The binder covers a broad surface on the ribonuclease P protein component from the PVC group: a β-sheet with exposed valines and a tryptophan, a helix near the N-terminus with aromatic side chains, and the edge of the sheet, beside a helix rich in arginine and lysine.

Target sequence: MSTRLPGAKYRSVFDSGRVLKGRLMSAWVVRKPDAGRQAGVVVSKKSFHDAVDRNRAKRIMREAFRLSVDQVPGDSDWVLVGRSSLRGKKVADVAAELRWMCGRC

Starting design, a minibinder of 77 residues: QPVEVDEEELEKALERFRRVLRRKGLSPGSALFPLLEAVFAYLYREAVAETGVTDPDAVFAYLGLDPDEDIEVFRVQ

In silico complex, binder last:
């Protein structure tokens, strides 16, 4: 565990959730009674230089999440941060990683 | 010597980020809203640690993150 923590104000959010580091994306997940399969997908110019690549990455992460609805807990909300390794991958690849993540939350 | 995050600058960056989240229709009372705030604060602090800059505009530029374009929020079901 790193001694350089996020600011104290936001540490409690991470204490009630999980961080899952996949090959294609990192995920922050919370399980709460008021969560309901909401997701934020985040792409950056640092990871995806071209706008076309960023738009595609957002689209395939969104579609993978929709395809995985049966495995996404109904009381979970997610933030998915795309990694550069996502370039050239397909919805099915992202869905497989998301299924793996769902088994760990 | 490590560069410490200026909490006032972080709050300025967060307020800008929150305005975008509200514009996307995300309720501050939802579980996703504080999760996005926490992820942003995490990324902000990492950027400061890597670069030594604390100015919000410089950090957004380093991350290459325009929240309006680069974040998409949705619900399934």
């Amino acid at each position: 565990m790193s001694t350089r923590l996020p600011g104290a104000k936001y540490r409690s959010v991470f204490d009630s959730g999980r961080v899952l580091k996949g090959r294609l994306m990192s995920a922050w997940v919370v399980r709460k009674p008021d969560a309901g399969r909401q997701a934020g997908v985040v792409v950056s110019k640092k990871s995806f230089h071209d706008a076309v690549d960023r738009n595609r990455a957002k689209r395939i992460m969104r579609e993978a999440f929709r395809l995985s609805v049966d495995q996404v807990p109904g009381d979970s909300d997610w933030v998915l941060v795309g990694r550069s390794s996502l370039r050239g991958k397909k919805v099915a690849d992202v869905a497989a990683e998301l299924r793996w993540m769902c088994g760990r939350c | 010597q490590p560069v410490e995050v200026d909490e006032e600058e972080l709050e300025k960056a967060l307020e800008r980020f929150r305005r975008v989240l509200r514009r996307k229709g995300l309720s501050p009372g939802s579980a996703l809203f504080p999760l996005l705030e926490a992820v942003f604060a995490y990324l902000y602090r990492e950027a400061v640690a890597e670069t030594g800059v604390t100015d919000p505009d410089a950090v957004f530029a380093y991350l290459g993150l325009d929240p309006d374009e680069d974040i998409e929020v949705f619900r399934v079901q």

All structures here are models, and whether a change strengthens or weakens binding is a computed prediction that no experiment has checked.

The binder lays its second helix across the target's sheet and aromatic helix, while its first helix reaches target K9 and Y10. Binder residues 70 to 76 run along the sheet's edge, joined to it by backbone hydrogen bonds. Each candidate is made from the template, the best design so far, and is compared with it. The starting design is the first template.

The first candidate, L32V/L35P, gives a large predicted loss. Both positions lie in the binder's second helix. L35 rests against target W28, V30, W78 and V79, whereas proline reaches only V79. Valine at 32 keeps target Q38 and A39 but gives up the packing and backbone hydrogen bond with D77. Proline also lacks the amide hydrogen that a helix uses, so poorer packing and a disturbed helix are both plausible causes, though the two changes cannot be separated.

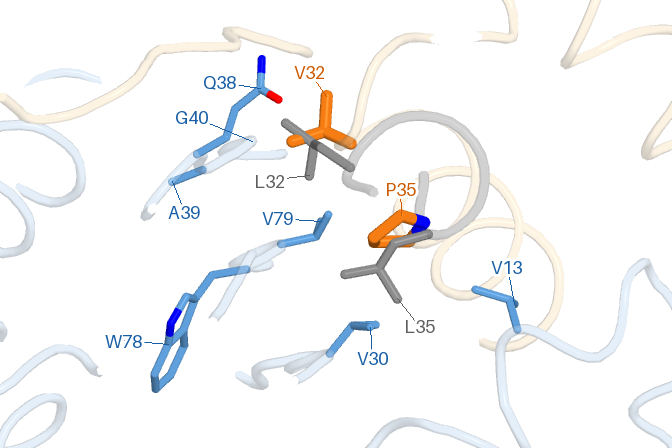
L32V/L35P near target V30, Q38, A39, W78 and V79, with old side chains in gray, new ones in orange and target residues in blue. These views use one predicted model apiece and draw its polar contacts as dashes; the text goes by what most predictions agree on, which may be fewer bonds.

D70L/V76L is expected to reduce affinity greatly. These loop residues flank the binder's strand. D70 forms a backbone hydrogen bond with target V43 and a salt bridge with R54, while V76 bonds to the backbone of target R37 and nestles against F65, R66 and V69. The candidate cannot be placed reliably on the target, so its contacts are unknown. Losing the charge or crowding the valine's site could each be responsible.

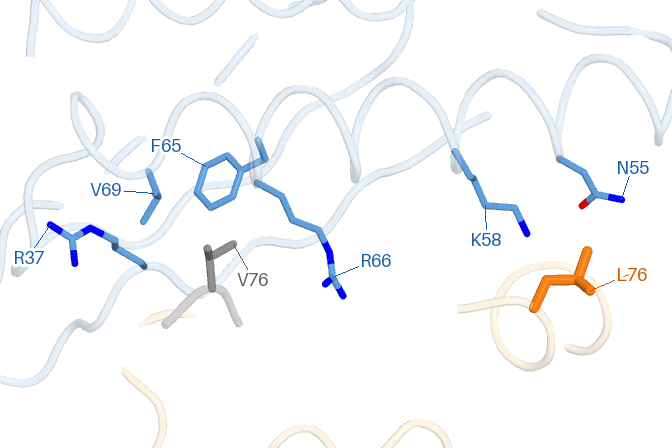
V76L, with the candidate overlaid on the template's pose, near target R37, F65, R66 and V69.

A38E, in the second helix, leaves predicted affinity about the same. The alanine sits against target Y10, V13 and F14. Glutamate keeps F14 and forms a hydrogen bond to Y10, but binder R18 loses its own bond to Y10, and binder E11 its salt bridge with target K9. The trade appears to be even, and the template keeps alanine.

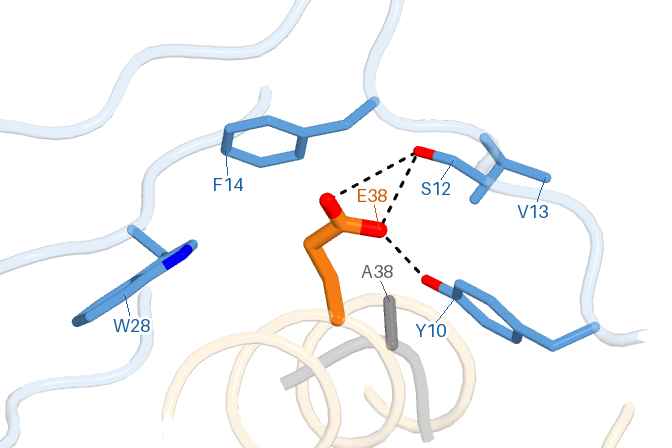
A38E beside target Y10, V13 and F14.

L35Y is computed to be strongly unfavorable. Tyrosine still meets target W28 and V30, adds V13, G17 and V29, and forms a hydrogen bond to the backbone of V29. However, it loses the leucine's contacts with W78 and V79. The long, rigid ring probably cannot settle where leucine does, and touching new residues does not make up for a poorer fit.

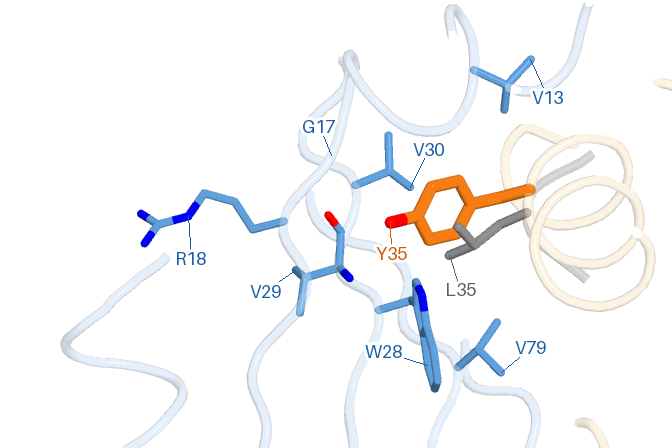
L35Y among target V13, G17, W28, V29, V30 and V79.

F74L, in the binder's strand, brings a predicted loss. Leucine retains the backbone hydrogen bond to target A39 and has the same neighbors, A39, V41, R62 and F65. Elsewhere some contacts drop away, including the hydrogen bond from binder R75 to the backbone of target G36. The smaller side chain likely fills the site less completely, and it has no aromatic face to offer the nearby arginine and phenylalanine.

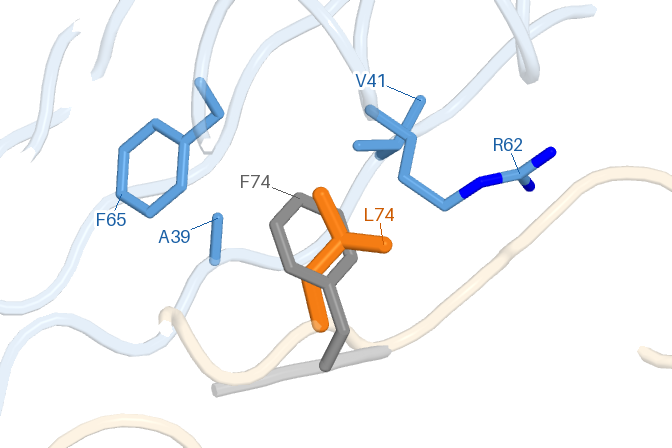
F74L with target A39, V41, R62 and F65.

P34Q is expected to enhance affinity. The proline, early in the second helix, only grazes target V13, whereas glutamine reaches target K32 and forms a hydrogen bond. A flexible polar side chain suits a lysine neighbor, and replacing proline may also steady the helix next to binder L35. This candidate becomes the template.

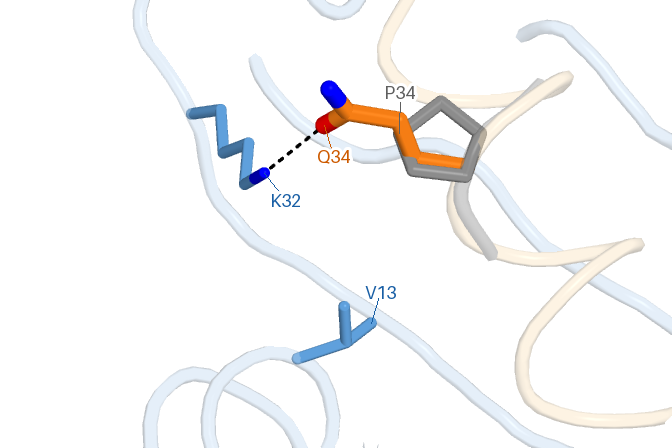
P34Q with target V13 and K32.

L43F/R45E, further along the same helix, yields a predicted gain. L43 has no consistent partner, but phenylalanine reaches target W28 and V81, extending the nonpolar contact across the sheet. R45 leans on target P6, while glutamate forms a hydrogen bond to the backbone of G7 and a salt bridge with R11, a sensible match for this basic stretch of the target. Binder V5 and L10 now touch P6. Either change could account for the gain, and both join P34Q in the template.

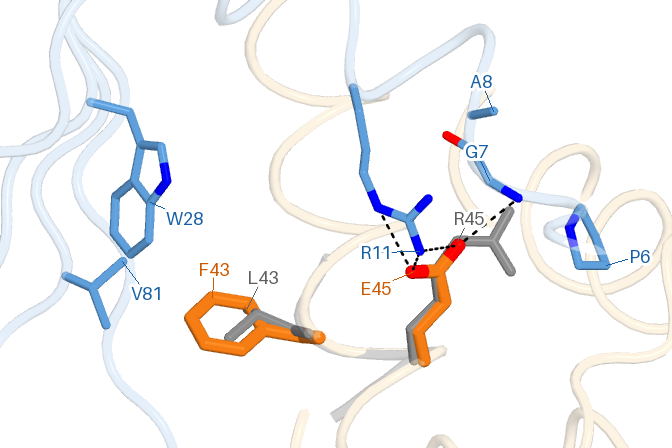
L43F/R45E with target P6, G7, R11, W28 and V81.

L14W/F74W is computed to be unfavorable. In the first helix, position 14 trades its contact with target Y10 for P6. In the strand, tryptophan keeps the backbone bond to target A39 and the contact with R62, but no longer lies against A39, V41 or F65. The double ring may be too large for the phenylalanine's site, although the change at 14 may share the blame.

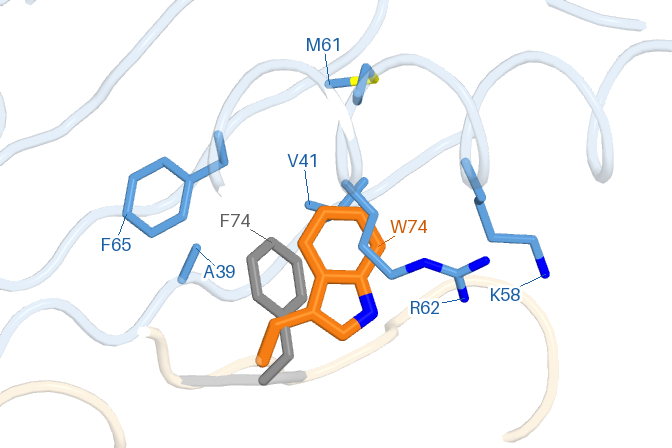
F74W near target A39, V41, R62 and F65.

Y62N, in the third helix, is predicted to be neutral. In the current template the tyrosine only brushes target K46, and asparagine does likewise. With so little contact, the ring seems to add little, and the template stays as it is.

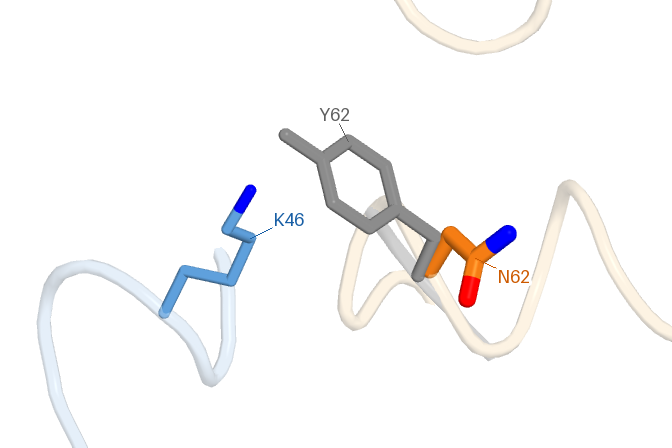
Y62N beside target K46.

With I71M, computed affinity hardly moves. Isoleucine and methionine at this strand position both lie against target V42, which suggests that either a branched or a flexible nonpolar side chain can serve. The change is not kept.

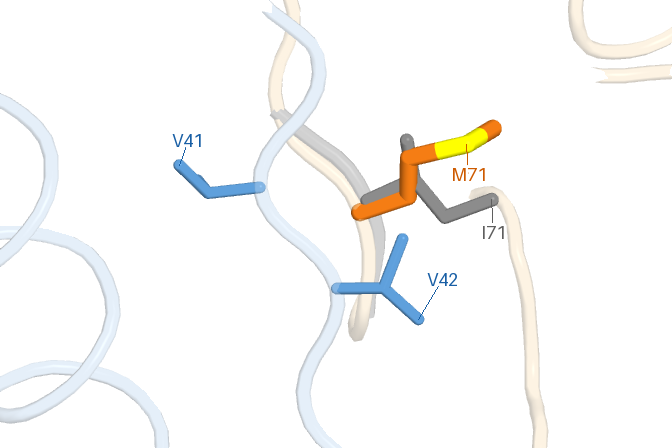
I71M next to target V41 and V42.

E4T/E72L produces neither a predicted gain nor a loss. Position 4, in the binder's N-terminal loop, scarcely meets the target in either form. In the strand, leucine gives up the salt bridge from E72 to target R62, but keeps the backbone bond to V41 and lies along K58 and R62. Lysine and arginine have long nonpolar stems, so this packing may offset the lost charge pair, as may a new salt bridge between binder E7 and target K9. Neither change is adopted.

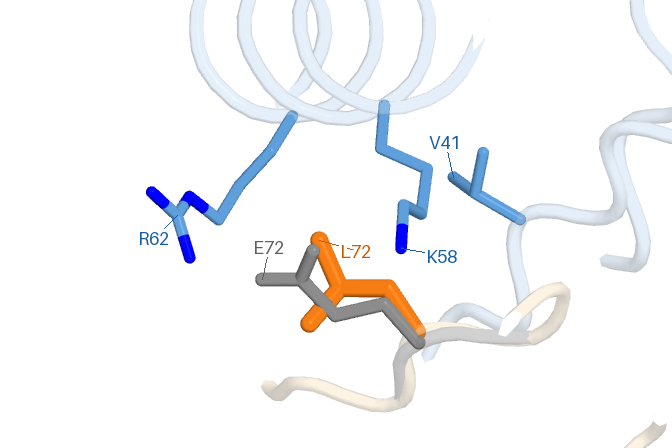
E72L with target V41, K58 and R62.

E11V, in the first helix, is expected to have little effect on affinity. The glutamate forms a salt bridge with target K9 and a hydrogen bond to Y10, while valine makes no lasting contact. Polar pairs at the rim of an interface compete with water and are often worth little, which may be the case here. The template retains E11.

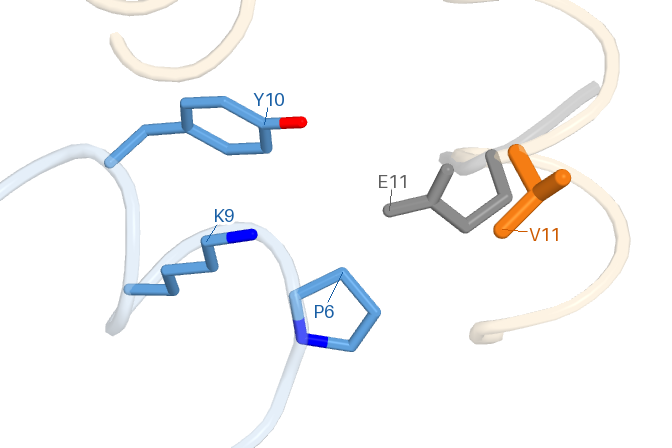
E11V near target P6, K9 and Y10.

L32I/L63F comes with a large predicted loss. Isoleucine preserves the leucine's contacts with target Q38, A39 and D77. In the third helix, L63 only skims target S44 and K46, and phenylalanine gains a backbone hydrogen bond with K46. Binder A31 slips off target D77, but that also happens with P34Q, so the contacts do not explain the result. Isoleucine, like the valine tried earlier at 32, branches close to the backbone and suits a helix less well than leucine, but neither is tested alone.

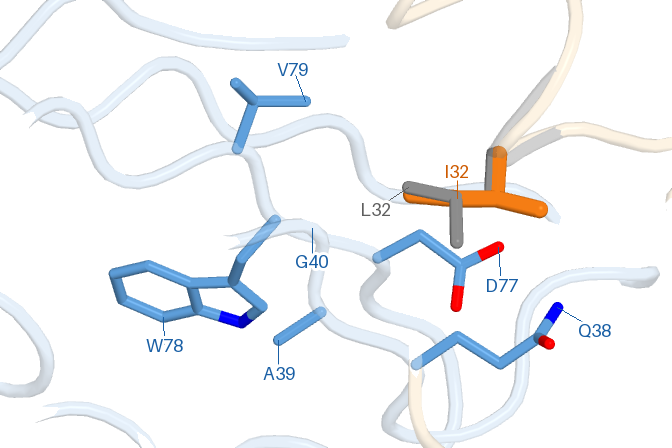
L32I among target Q38, A39, D77 and V79.

E4D is computed to be neutral and is not carried forward. The shorter acid exchanges a glancing contact with target T3 for an equally faint one with R4, as might be expected of a position on the fringe of the interface.

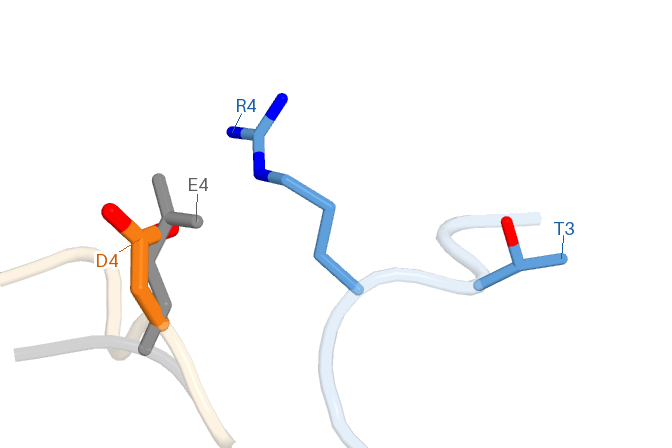
E4D near target T3 and R4.

E4D/A38S shows no clear change in predicted affinity. Aspartate again hardly reaches target R4. Serine at 38 keeps target V13 but loses the alanine's contacts with Y10 and F14. Since E4D alone is neutral, serine appears to be tolerated here, as glutamate is in the earlier candidate. The template is unchanged.

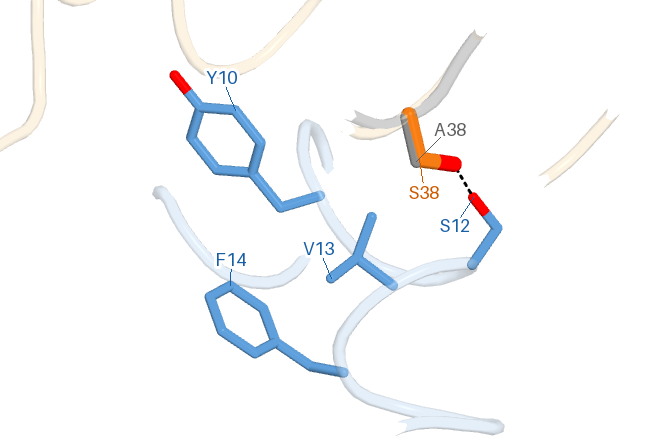
A38S beside target Y10, V13 and F14.

A31P/E45R is expected to bind about as well as the template. A31 touches target A35 and D77, and proline adds K32 and D34. It sits at the beginning of the second helix, where proline is usually easy to accommodate. Restoring arginine at 45 replaces the bonds to target G7 and R11 with contact on P6. The two changes may cancel, or position 45 may matter little, in which case L43F would explain most of the earlier gain. Neither is kept.

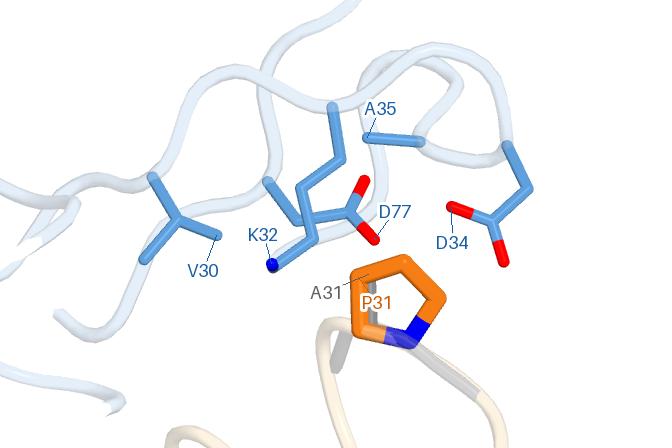
A31P with target K32, D34, A35 and D77.

L35Q/R75W is expected to reduce affinity sharply. Glutamine at 35 bonds to the backbone of target W28 and touches V30, D77 and V79, but lacks the leucine's packing against F14, W28 and W78. Nearby, binder A31 loses its contacts and L32 its backbone bond to target D77. In the strand, tryptophan stays against target Q38 and swaps the arginine's hydrogen bond to G36 for one to Q38. A polar amide in a nonpolar site is a likely cause, in line with the other replacements of L35, though R75W may contribute.

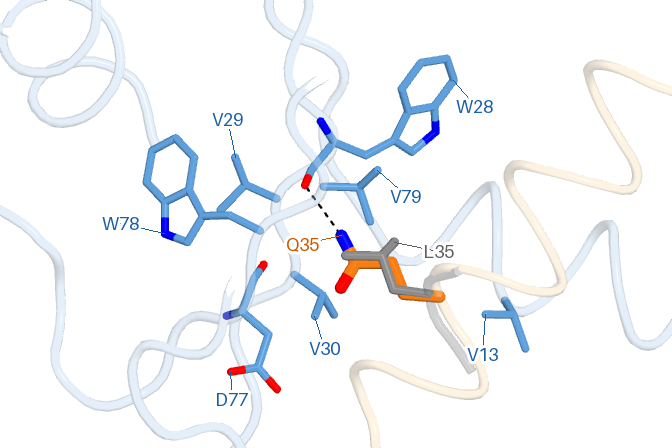
L35Q among target W28, V30, D77, W78 and V79.

The best design overall carries P34Q/L43F/R45E. It shows a large predicted gain over the starting design, and its interface is modelled with confidence.

Final sequence: QPVEVDEEELEKALERFRRVLRRKGLSPGSALFQLLEAVFAYFYEEAVAETGVTDPDAVFAYLGLDPDEDIEVFRVQ

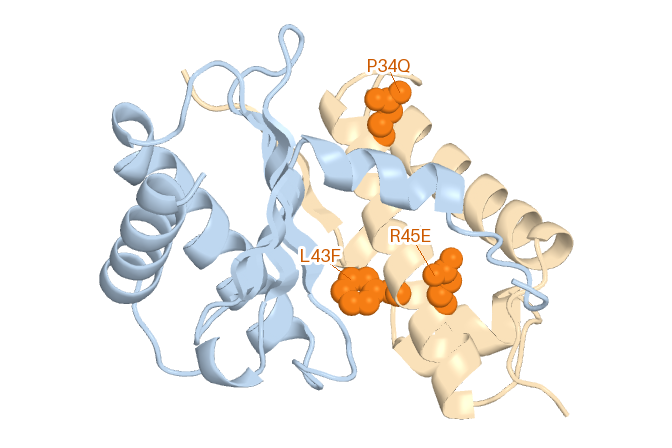
The whole final complex, with the target in pale blue, the binder in pale orange and the side chains of P34Q/L43F/R45E as orange spheres.

Against this target, the predictions favor a helix that covers the sheet with closely fitting nonpolar side chains. The clearest preference is for leucine at binder position 35, against target W28, V30, W78 and V79. Leucine is also the safest choice at 32. Around this core, they favor glutamine at 34, within reach of target K32, and the combination of phenylalanine at 43, on target W28 and V81, with glutamate at 45, near target R11, although the need for that glutamate is uncertain.

They also favor a strand paired with the edge of the target's sheet, with phenylalanine at binder position 74 between target V41, R62 and F65. The flanking D70 and V76 are best retained, though the evidence covers them only as a pair. Binder positions 4, 11, 31, 38, 62, 71 and 72 accept the replacements tried, some of which remove a salt bridge. The changes to avoid are proline, a bulky ring or a polar side chain at 35, a smaller and possibly a larger side chain at 74, and, more tentatively, β-branched residues at 32.